Student: The target is a bacterial RES domain-containing protein: MIAYRLADARHPIFDPTGALLHGGRWNSPGSRIIYAAETYAGALLEILVHANLGAIPRNQRAVRIDIPEQVSLETVLPEQVEQWDAEDMTASRAFGDAWIASRRTAVLRVPSVVTAGRECNVVIHADHPDFRWIRPGEPEPVIWDRRLFRRSSAR

The starting minibinder is: QTLAELARDFEAFYREVERELSPEDRDLQRELDSIRREFDSLRRRAERLAPRLTPAEIRGARSYVRYYRDRLRDVMEEIRERRRRQ

Backbone model:
């Protein structure tokens, strides 16, 4: 499968440092996790919902992540994790932390909050043996349509 | 530049932004509070994990401190812009 990750170019993009230090929706801090989206548009939306002050996000780069079919993968359905979309992330982190500790699969497909579960995000376990087969493409600049930032940022 | 040096630069700039912020700019206050929480969490985790961080992850941690400084700069620029409109 293919996944997409967007990040500020001032730090490594295909890198677990952010999730390691901050955690994410599906992991507590301390785990080597890389987050991505199943679609490029979903990855753009993840950046846009955090765009502060309505400004165009600067210095964003995108990587296309190749996840070969031999990489172990499982999918979480919304009904498997009650309150998976809660703002406090308690239930989703509990599930993700247990998945990480189990080491049963290298990739977890999870429902995306920004798409109301219509699409998935991809949670990559960087300490799983199958991680060695997951390949990032070359980082590419993100080009924003300025109509997304009509108020103060459009100017 | 070390994590400690970058953290000191962040603290100095944070205090500058805090001094300039109007109580009426509640959205900017919420952003500043978010930056504070995220930076403090990052620093605590980096300190606890430091013996286990690879050189690449140390570089990543430094880039995250710079990222929070840039978010402070964005808040300061918006404060200045709002003043010019008044």
């Amino acid at each position: 499968m293919i996944a997409y990750r967007l990040a500020d170019a001032r730090h490594p993009i295909f890198d677990p440092t952010g999730a390691l230090l901050h955690g994410g929706r599906w992991n507590s801090p301390g785990s080597r996790i890389i987050y991505a989206a199943e679609t490029y548009a979903g990855a753009l939306l993840e950046i846009l919902v955090h765009a502060n002050l309505g400004a165009i996000p600067r210095n964003q780069r995108a990587v296309r992540i190749d996840i070969p079919e031999q990489v172990s993968l499982e999918t979480v359905l919304p009904e498997q994790v009650e309150q998976w979309d809660a703002e406090d992330m308690t239930a989703s982190r509990a599930f993700g932390d247990a998945w990480i500790a189990s080491r049963r699969t290298a990739v977890l497909r999870v429902p995306s909050v920004v798409t109301a579960g219509r699409e998935c995000n991809v949670v990559i376990h960087a300490d799983h043996p199958d991680f060695r087969w997951i390949r990032p493409g070359e980082p590419e600049p993100v080009i924003w349509d300025r109509r997304l930032f009509r108020r103060s940022s459009a100017r | 530049q070390t994590l400690a040096e970058l953290a000191r630069d962040f603290e100095a700039f944070y205090r500058e932004v805090e001094r300039e912020l109007s109580p009426e700019d509640r959205d900017l206050q919420r952003e500043l509070d978010s930056i504070r929480r995220e930076f403090d969490s990052l620093r605590r985790r980096a300190e606890r994990l430091a013996p286990r961080l690879t050189p690449a992850e140390i570089r990543g941690a430094r880039s995250y401190v710079r990222y929070y400084r840039d978010r402070l700069r964005d808040v300061m620029e918006e404060i200045r812009e709002r003043r010019r409109r008044q």

Tutor: Every structure here is predicted, and every binding outcome is inferred from those structures, not measured.

Student: What do the binder changes E57W and A61I do in the first round?

Tutor: Predicted binding stays about the same. In the binder's third helix, E57 starts out against target L20 and forms a salt bridge with target R32, while A61 grazes target T17 and L21. The variant cannot be placed reliably, so its contacts are unknown. The start remains the incumbent, the best design so far.

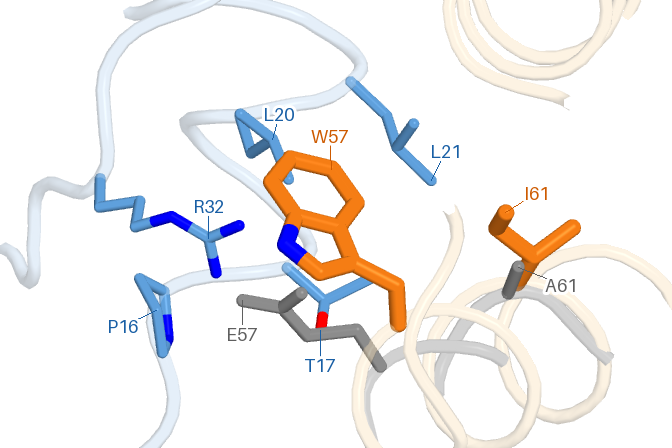
E57W and A61I, overlaid on the earlier pose near target P16, T17, L20, L21 and R32, with old side chains gray, new ones orange and target residues blue. Here and below, any dashes link polar atoms that lie close in one sampled model; the text counts only contacts that most of the models share.

Student: What about E31N with A61V?

Tutor: Computed binding is essentially level, so neither is kept. In the second helix, E31 hydrogen-bonds to target N52, whereas N31 rests on target L53. V61 reaches target L21, but binder Y68 loses its hydrogen bond to target H22. Gains and losses may cancel.

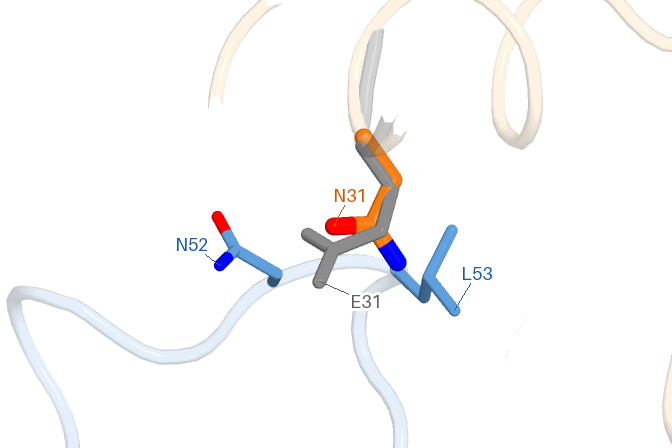
E31N beside target N52 and L53, with the old binder overlaid on the new pose.

Student: And E31S alone?

Tutor: Predicted affinity hardly moves, and the incumbent stays. The short serine only brushes target N52, giving up the glutamate's hydrogen bond, which suggests that this bond contributes little.

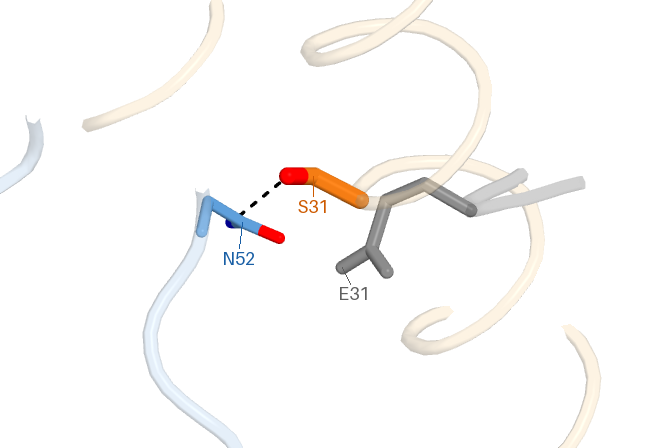
E31S beside target N52.

Student: How do D25W and R45S fare?

Tutor: The modelled interaction gets much stronger, and both enter the incumbent. Binder loop position 25 has no lasting target contact before or after. In the second helix, R45 lies against target L21 and P29; S45 still touches L21 and hydrogen-bonds to its backbone. Binder L28 meanwhile leaves target L53. The new bond is a plausible cause, but neither change is tested alone.

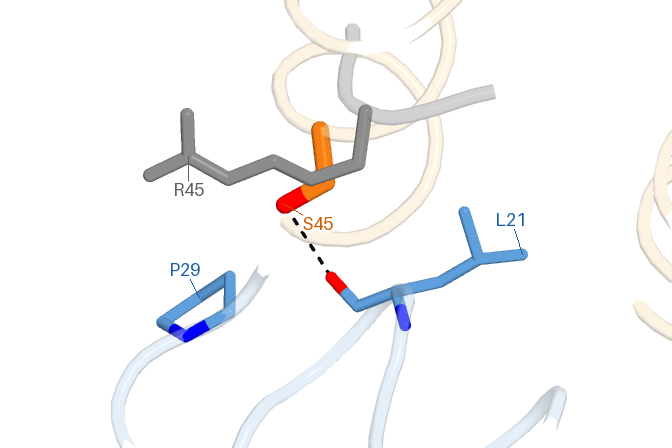
R45S near target L21 and P29.

Student: What happens with E31D and Y64K?

Tutor: Predicted binding is weaker, so both are dropped. D31 no longer reaches target N52 and L53. In the third helix, Y64 covers target H11, T17 and G18, while K64 merely skims target G18 and H22. Since position 31 tolerates other short residues, losing the aromatic ring is the likelier cause.

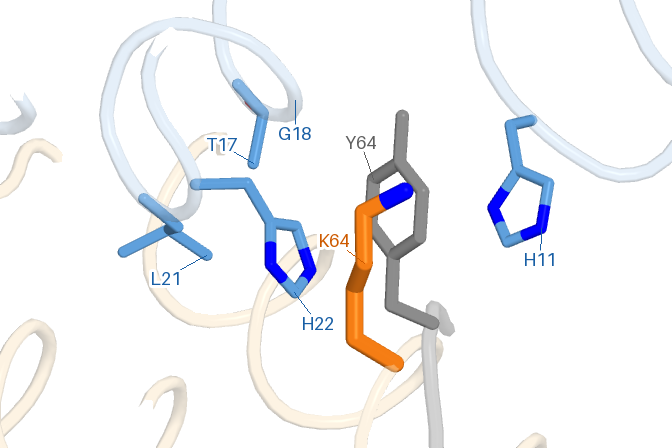
Y64K among target H11, T17, G18, L21 and H22.

Student: And L53V with Y68T?

Tutor: Computed binding goes down sharply, and the incumbent stands. Binder loop residue 53 only grazes target L20 either way. In the third helix, T68 loses the tyrosine's hydrogen bond to target H22, probably because its hydroxyl cannot reach as far. The salt bridge from binder D74 to target R58 also disappears.

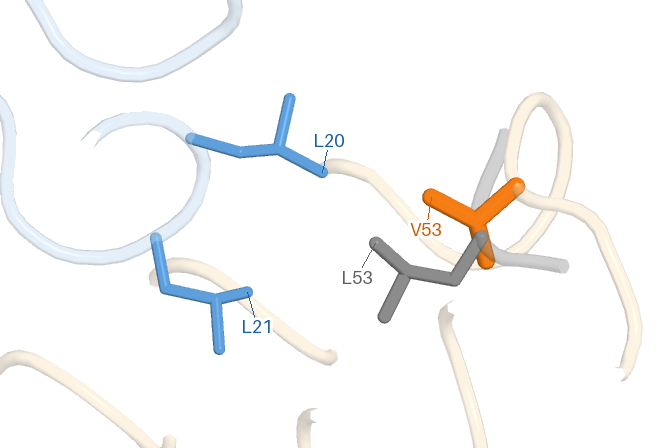
L53V near target L20 and L21.

Student: What comes of A46W and E57W?

Tutor: This is a far poorer predicted binder, and it is set aside. A46, in the second helix, brushes target L21, but W46 finds no stable partner. W57 lies on target L20 and L21 and gives up the salt bridge to target R32. The binder shifts, with E31 no longer nestling against target N52 and L53, nor S45 against target L21. The added bulk may disturb the fit.

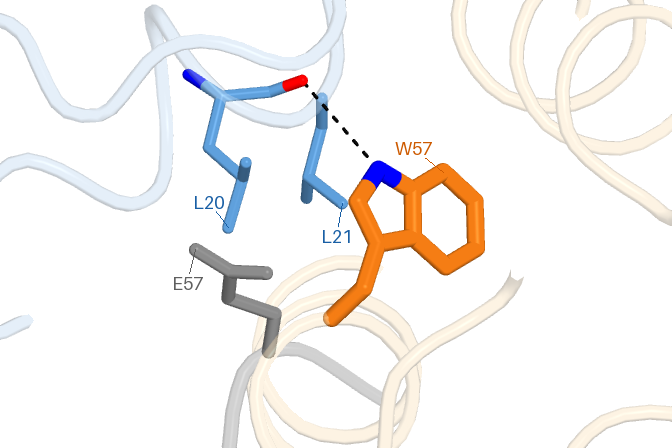
E57W by target L20 and L21, with the old binder overlaid on the new pose.

Student: How about L49M and Y64H?

Tutor: Predicted affinity is about unchanged, so neither carries forward. In the second helix, M49 keeps the leucine's contacts with target L20 and G30 and adds target P29. H64 retains target T17 but loses the tyrosine's close fit with H11 and G18. A smaller ring may suffice, or methionine may compensate.

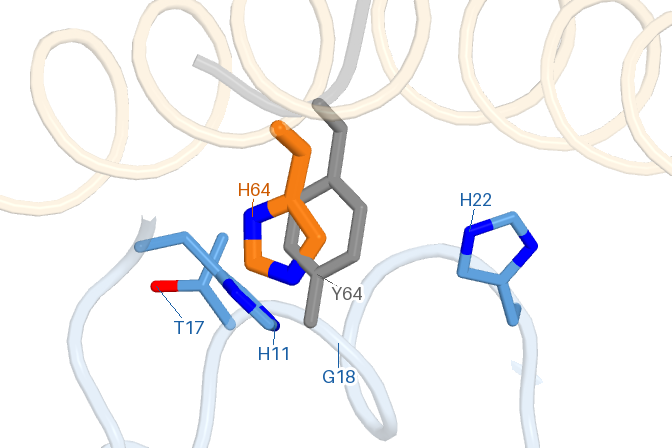
Y64H among target H11, T17, G18 and H22.

Student: What does the round with E57Q and Y68H show?

Tutor: The modelled interaction gets weaker, and the incumbent holds. Q57 still leans on target L20 but, being neutral, cannot form the salt bridge with target R32. H68 preserves the hydrogen bond to target H22, yet binder D74 loses its bridge to target R58. The lost charge pairs could explain the decline, though the changes are not separated.

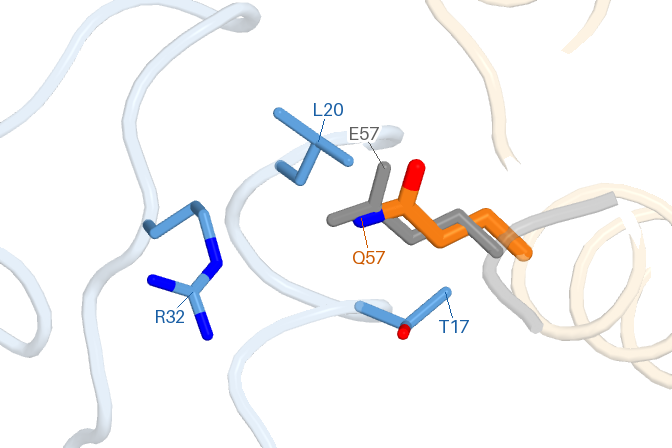
E57Q near target T17, L20 and R32.

Student: And Y64F with E77N?

Tutor: Computed binding stays roughly where it is, and neither is adopted. F64 covers target H11, T17 and G18 as tyrosine does, so the hydroxyl seems dispensable here. Farther along the third helix, N77 loses the glutamate's salt bridge to target R58 at no evident cost.

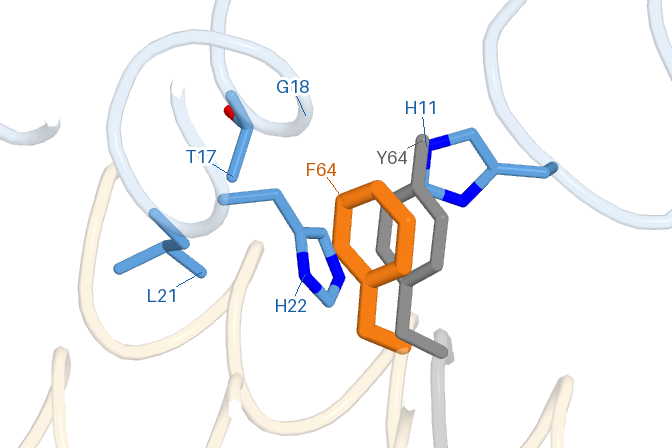
Y64F among target H11, T17, G18, L21 and H22.

Student: What does R52E do?

Tutor: It makes no appreciable difference to predicted binding, so R52 stays. At the end of the second helix, arginine just brushes target G30, and glutamate just brushes target R32. Such a peripheral site seems indifferent to charge reversal.

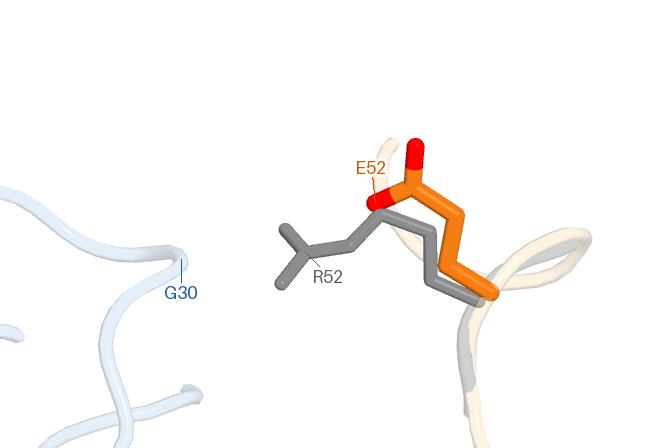
R52E near target G30.

Student: How do L49F and E57F turn out?

Tutor: Predicted affinity decreases greatly, and both are discarded. F49 sits on target P29 and G30, leaving target L20. F57 trades target L20 and the R32 salt bridge for target L21. The binder shifts, and its S45 loses its snug contact with L21. This resembles the A46W and E57W round, hinting that a large ring at 57 can displace this incumbent.

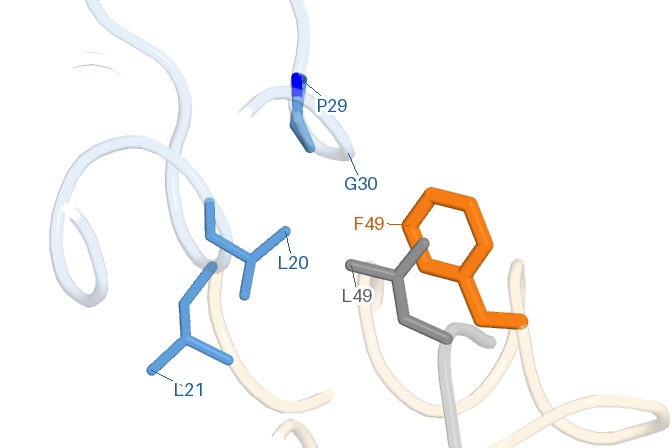
L49F near target L20, L21, P29 and G30.

Student: What about A46W with Y67H?

Tutor: The modelled interaction is about as strong as before, and the incumbent remains. W46 again has no lasting target contact. In the third helix, Y67 lies across target D8, R10 and H11, while H67 only skims H11; the contacts don't explain why that costs so little. Tolerance of W46 here points toward E57W in their earlier pairing.

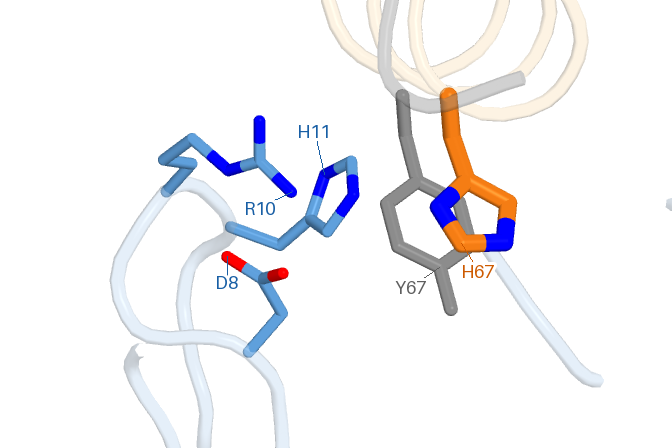
Y67H beside target D8, R10 and H11.

Student: And S63I?

Tutor: Computed binding goes up substantially, making this the incumbent. In the third helix, serine hydrogen-bonds to the backbone of target R10. Isoleucine gives that up and presses against target H11. Binder Y64 also gains a hydrogen bond to H11, and binder R30 meets target N52. This change comes alone, so it earns the credit, probably because a larger nonpolar surface suits the histidine ring.

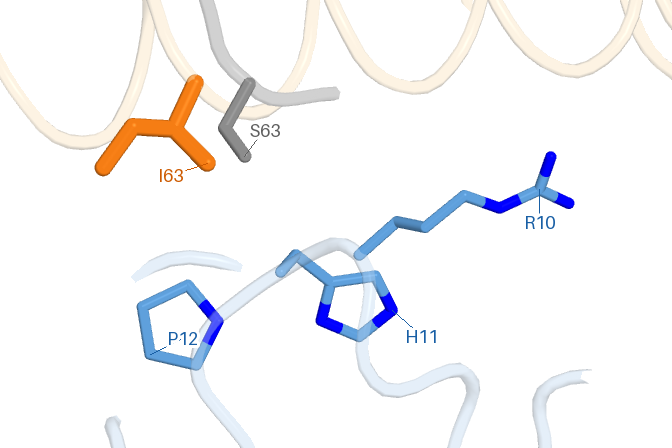
S63I beside target R10, H11 and P12.

Student: What follows from S41T and S45N?

Tutor: The result is a better predicted binder, and both join the incumbent. In the second helix, S41 only grazes target L21 and H22, whereas T41, with its extra methyl group, settles against H22. N45 keeps the hydrogen bond to the backbone of target L21 and extends to target P29. Either or both may improve the fit.

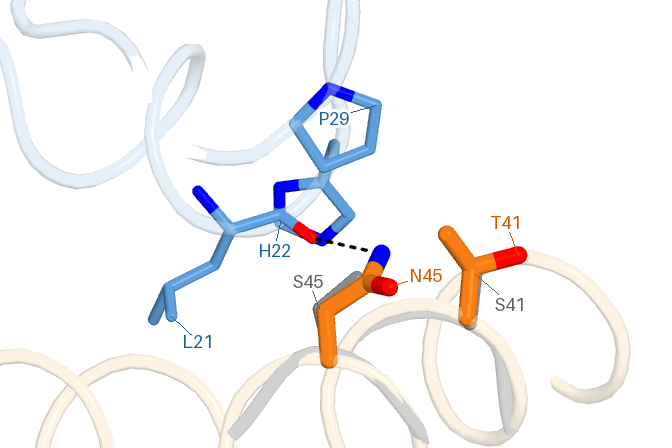
S45N and S41T near target L21, H22 and P29.

Student: How about N45V with R52E?

Tutor: Predicted binding is much weaker, so neither is kept. V45 still touches target L21 and P29, but its side chain cannot hydrogen-bond to the backbone, and binder L49 comes away from target G30. Residue 52 skims target R32 either way. Because R52E alone makes little difference earlier, the lost bond at 45 is the leading explanation.

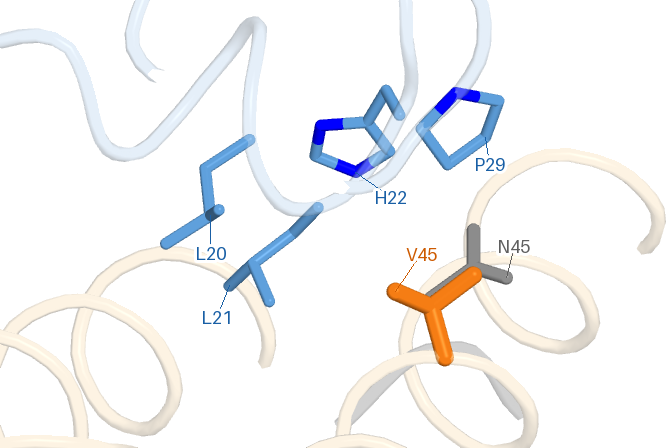
N45V near target L20, L21, H22 and P29.

Student: What does L49V do?

Tutor: Predicted affinity decreases, and leucine stays. L49 rests against target G30, while valine makes only glancing contact with target L21 and G30. Binder L28 regains target L53, but that does not compensate. Valine is probably too short.

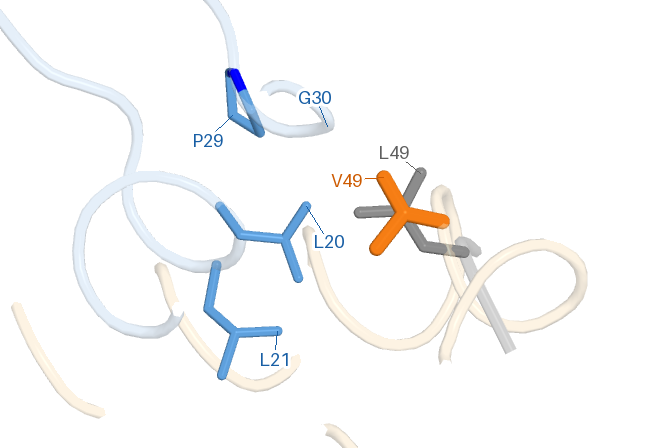
L49V near target L20, L21, P29 and G30.

Student: And L49G with G60E?

Tutor: Computed binding goes down steeply, leaving the incumbent in place. G49 has no side chain to reach target G30. In the third helix, G60 lies lightly against target T17; E60 presses on it and brings a negative charge near target D15, while binder Y64 loses contact with T17. Lost packing, repulsion and crowding may all contribute.

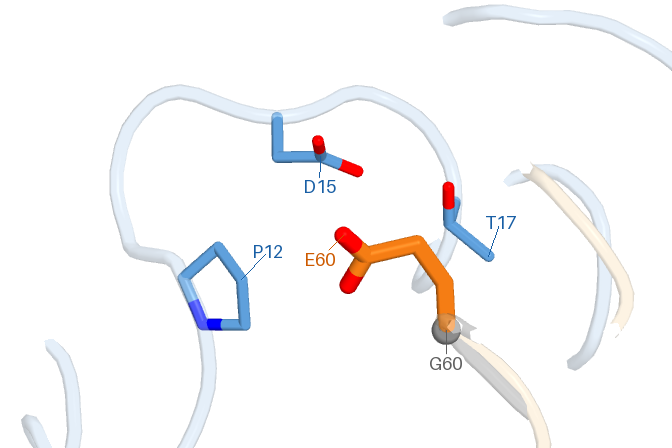
G60E near target P12, D15 and T17.

Student: Which design comes out best overall?

Tutor: The one carrying D25W, S41T, R45N (by way of serine) and S63I. Its predicted binding is far stronger than the start's, and its interface is modelled with confidence: QTLAELARDFEAFYREVERELSPEWRDLQRELDSIRREFDTLRRNAERLAPRLTPAEIRGARIYVRYYRDRLRDVMEEIRERRRRQ

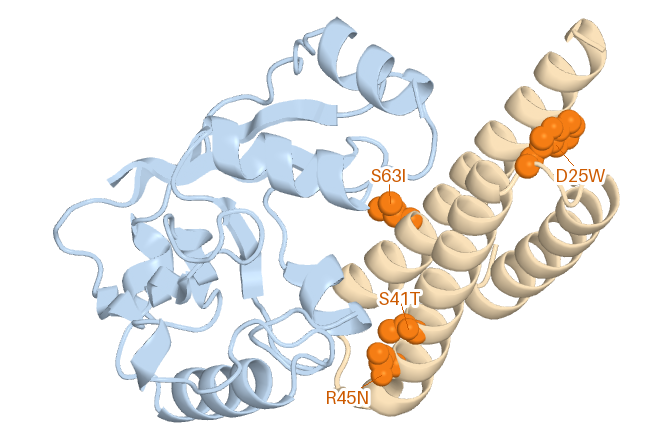
The whole final complex, with the target pale blue, the binder pale orange and side chains that differ from the start as orange spheres.

Student: So what does this target want from a binder?

Tutor: On the binder's second helix, the predictions favor a compact polar residue at 45, asparagine or serine, that hydrogen-bonds to the backbone of target L21. Threonine at 41 accompanies it against target H22, and 49 suits a flexible nonpolar chain, leucine or methionine, long enough to reach target G30.

On the third helix, they favor isoleucine at 63 against target H11, an aromatic ring at 64 over target T17, tyrosine at 68 reaching target H22, and glutamate at 57 pairing with target R32. The evidence for 41, 45, 57, 64 and 68 comes from paired changes, so it is less certain, and W25 has no evident interface role. Binder positions 31, 52, 67 and 77 look more forgiving.

The predictions disfavor shortening 49 and, within the pairs tried, valine at 45, lysine at 64, replacing Y68, large rings at 57 that accompany a shifted pose, and an acidic side chain at 60 beside target D15.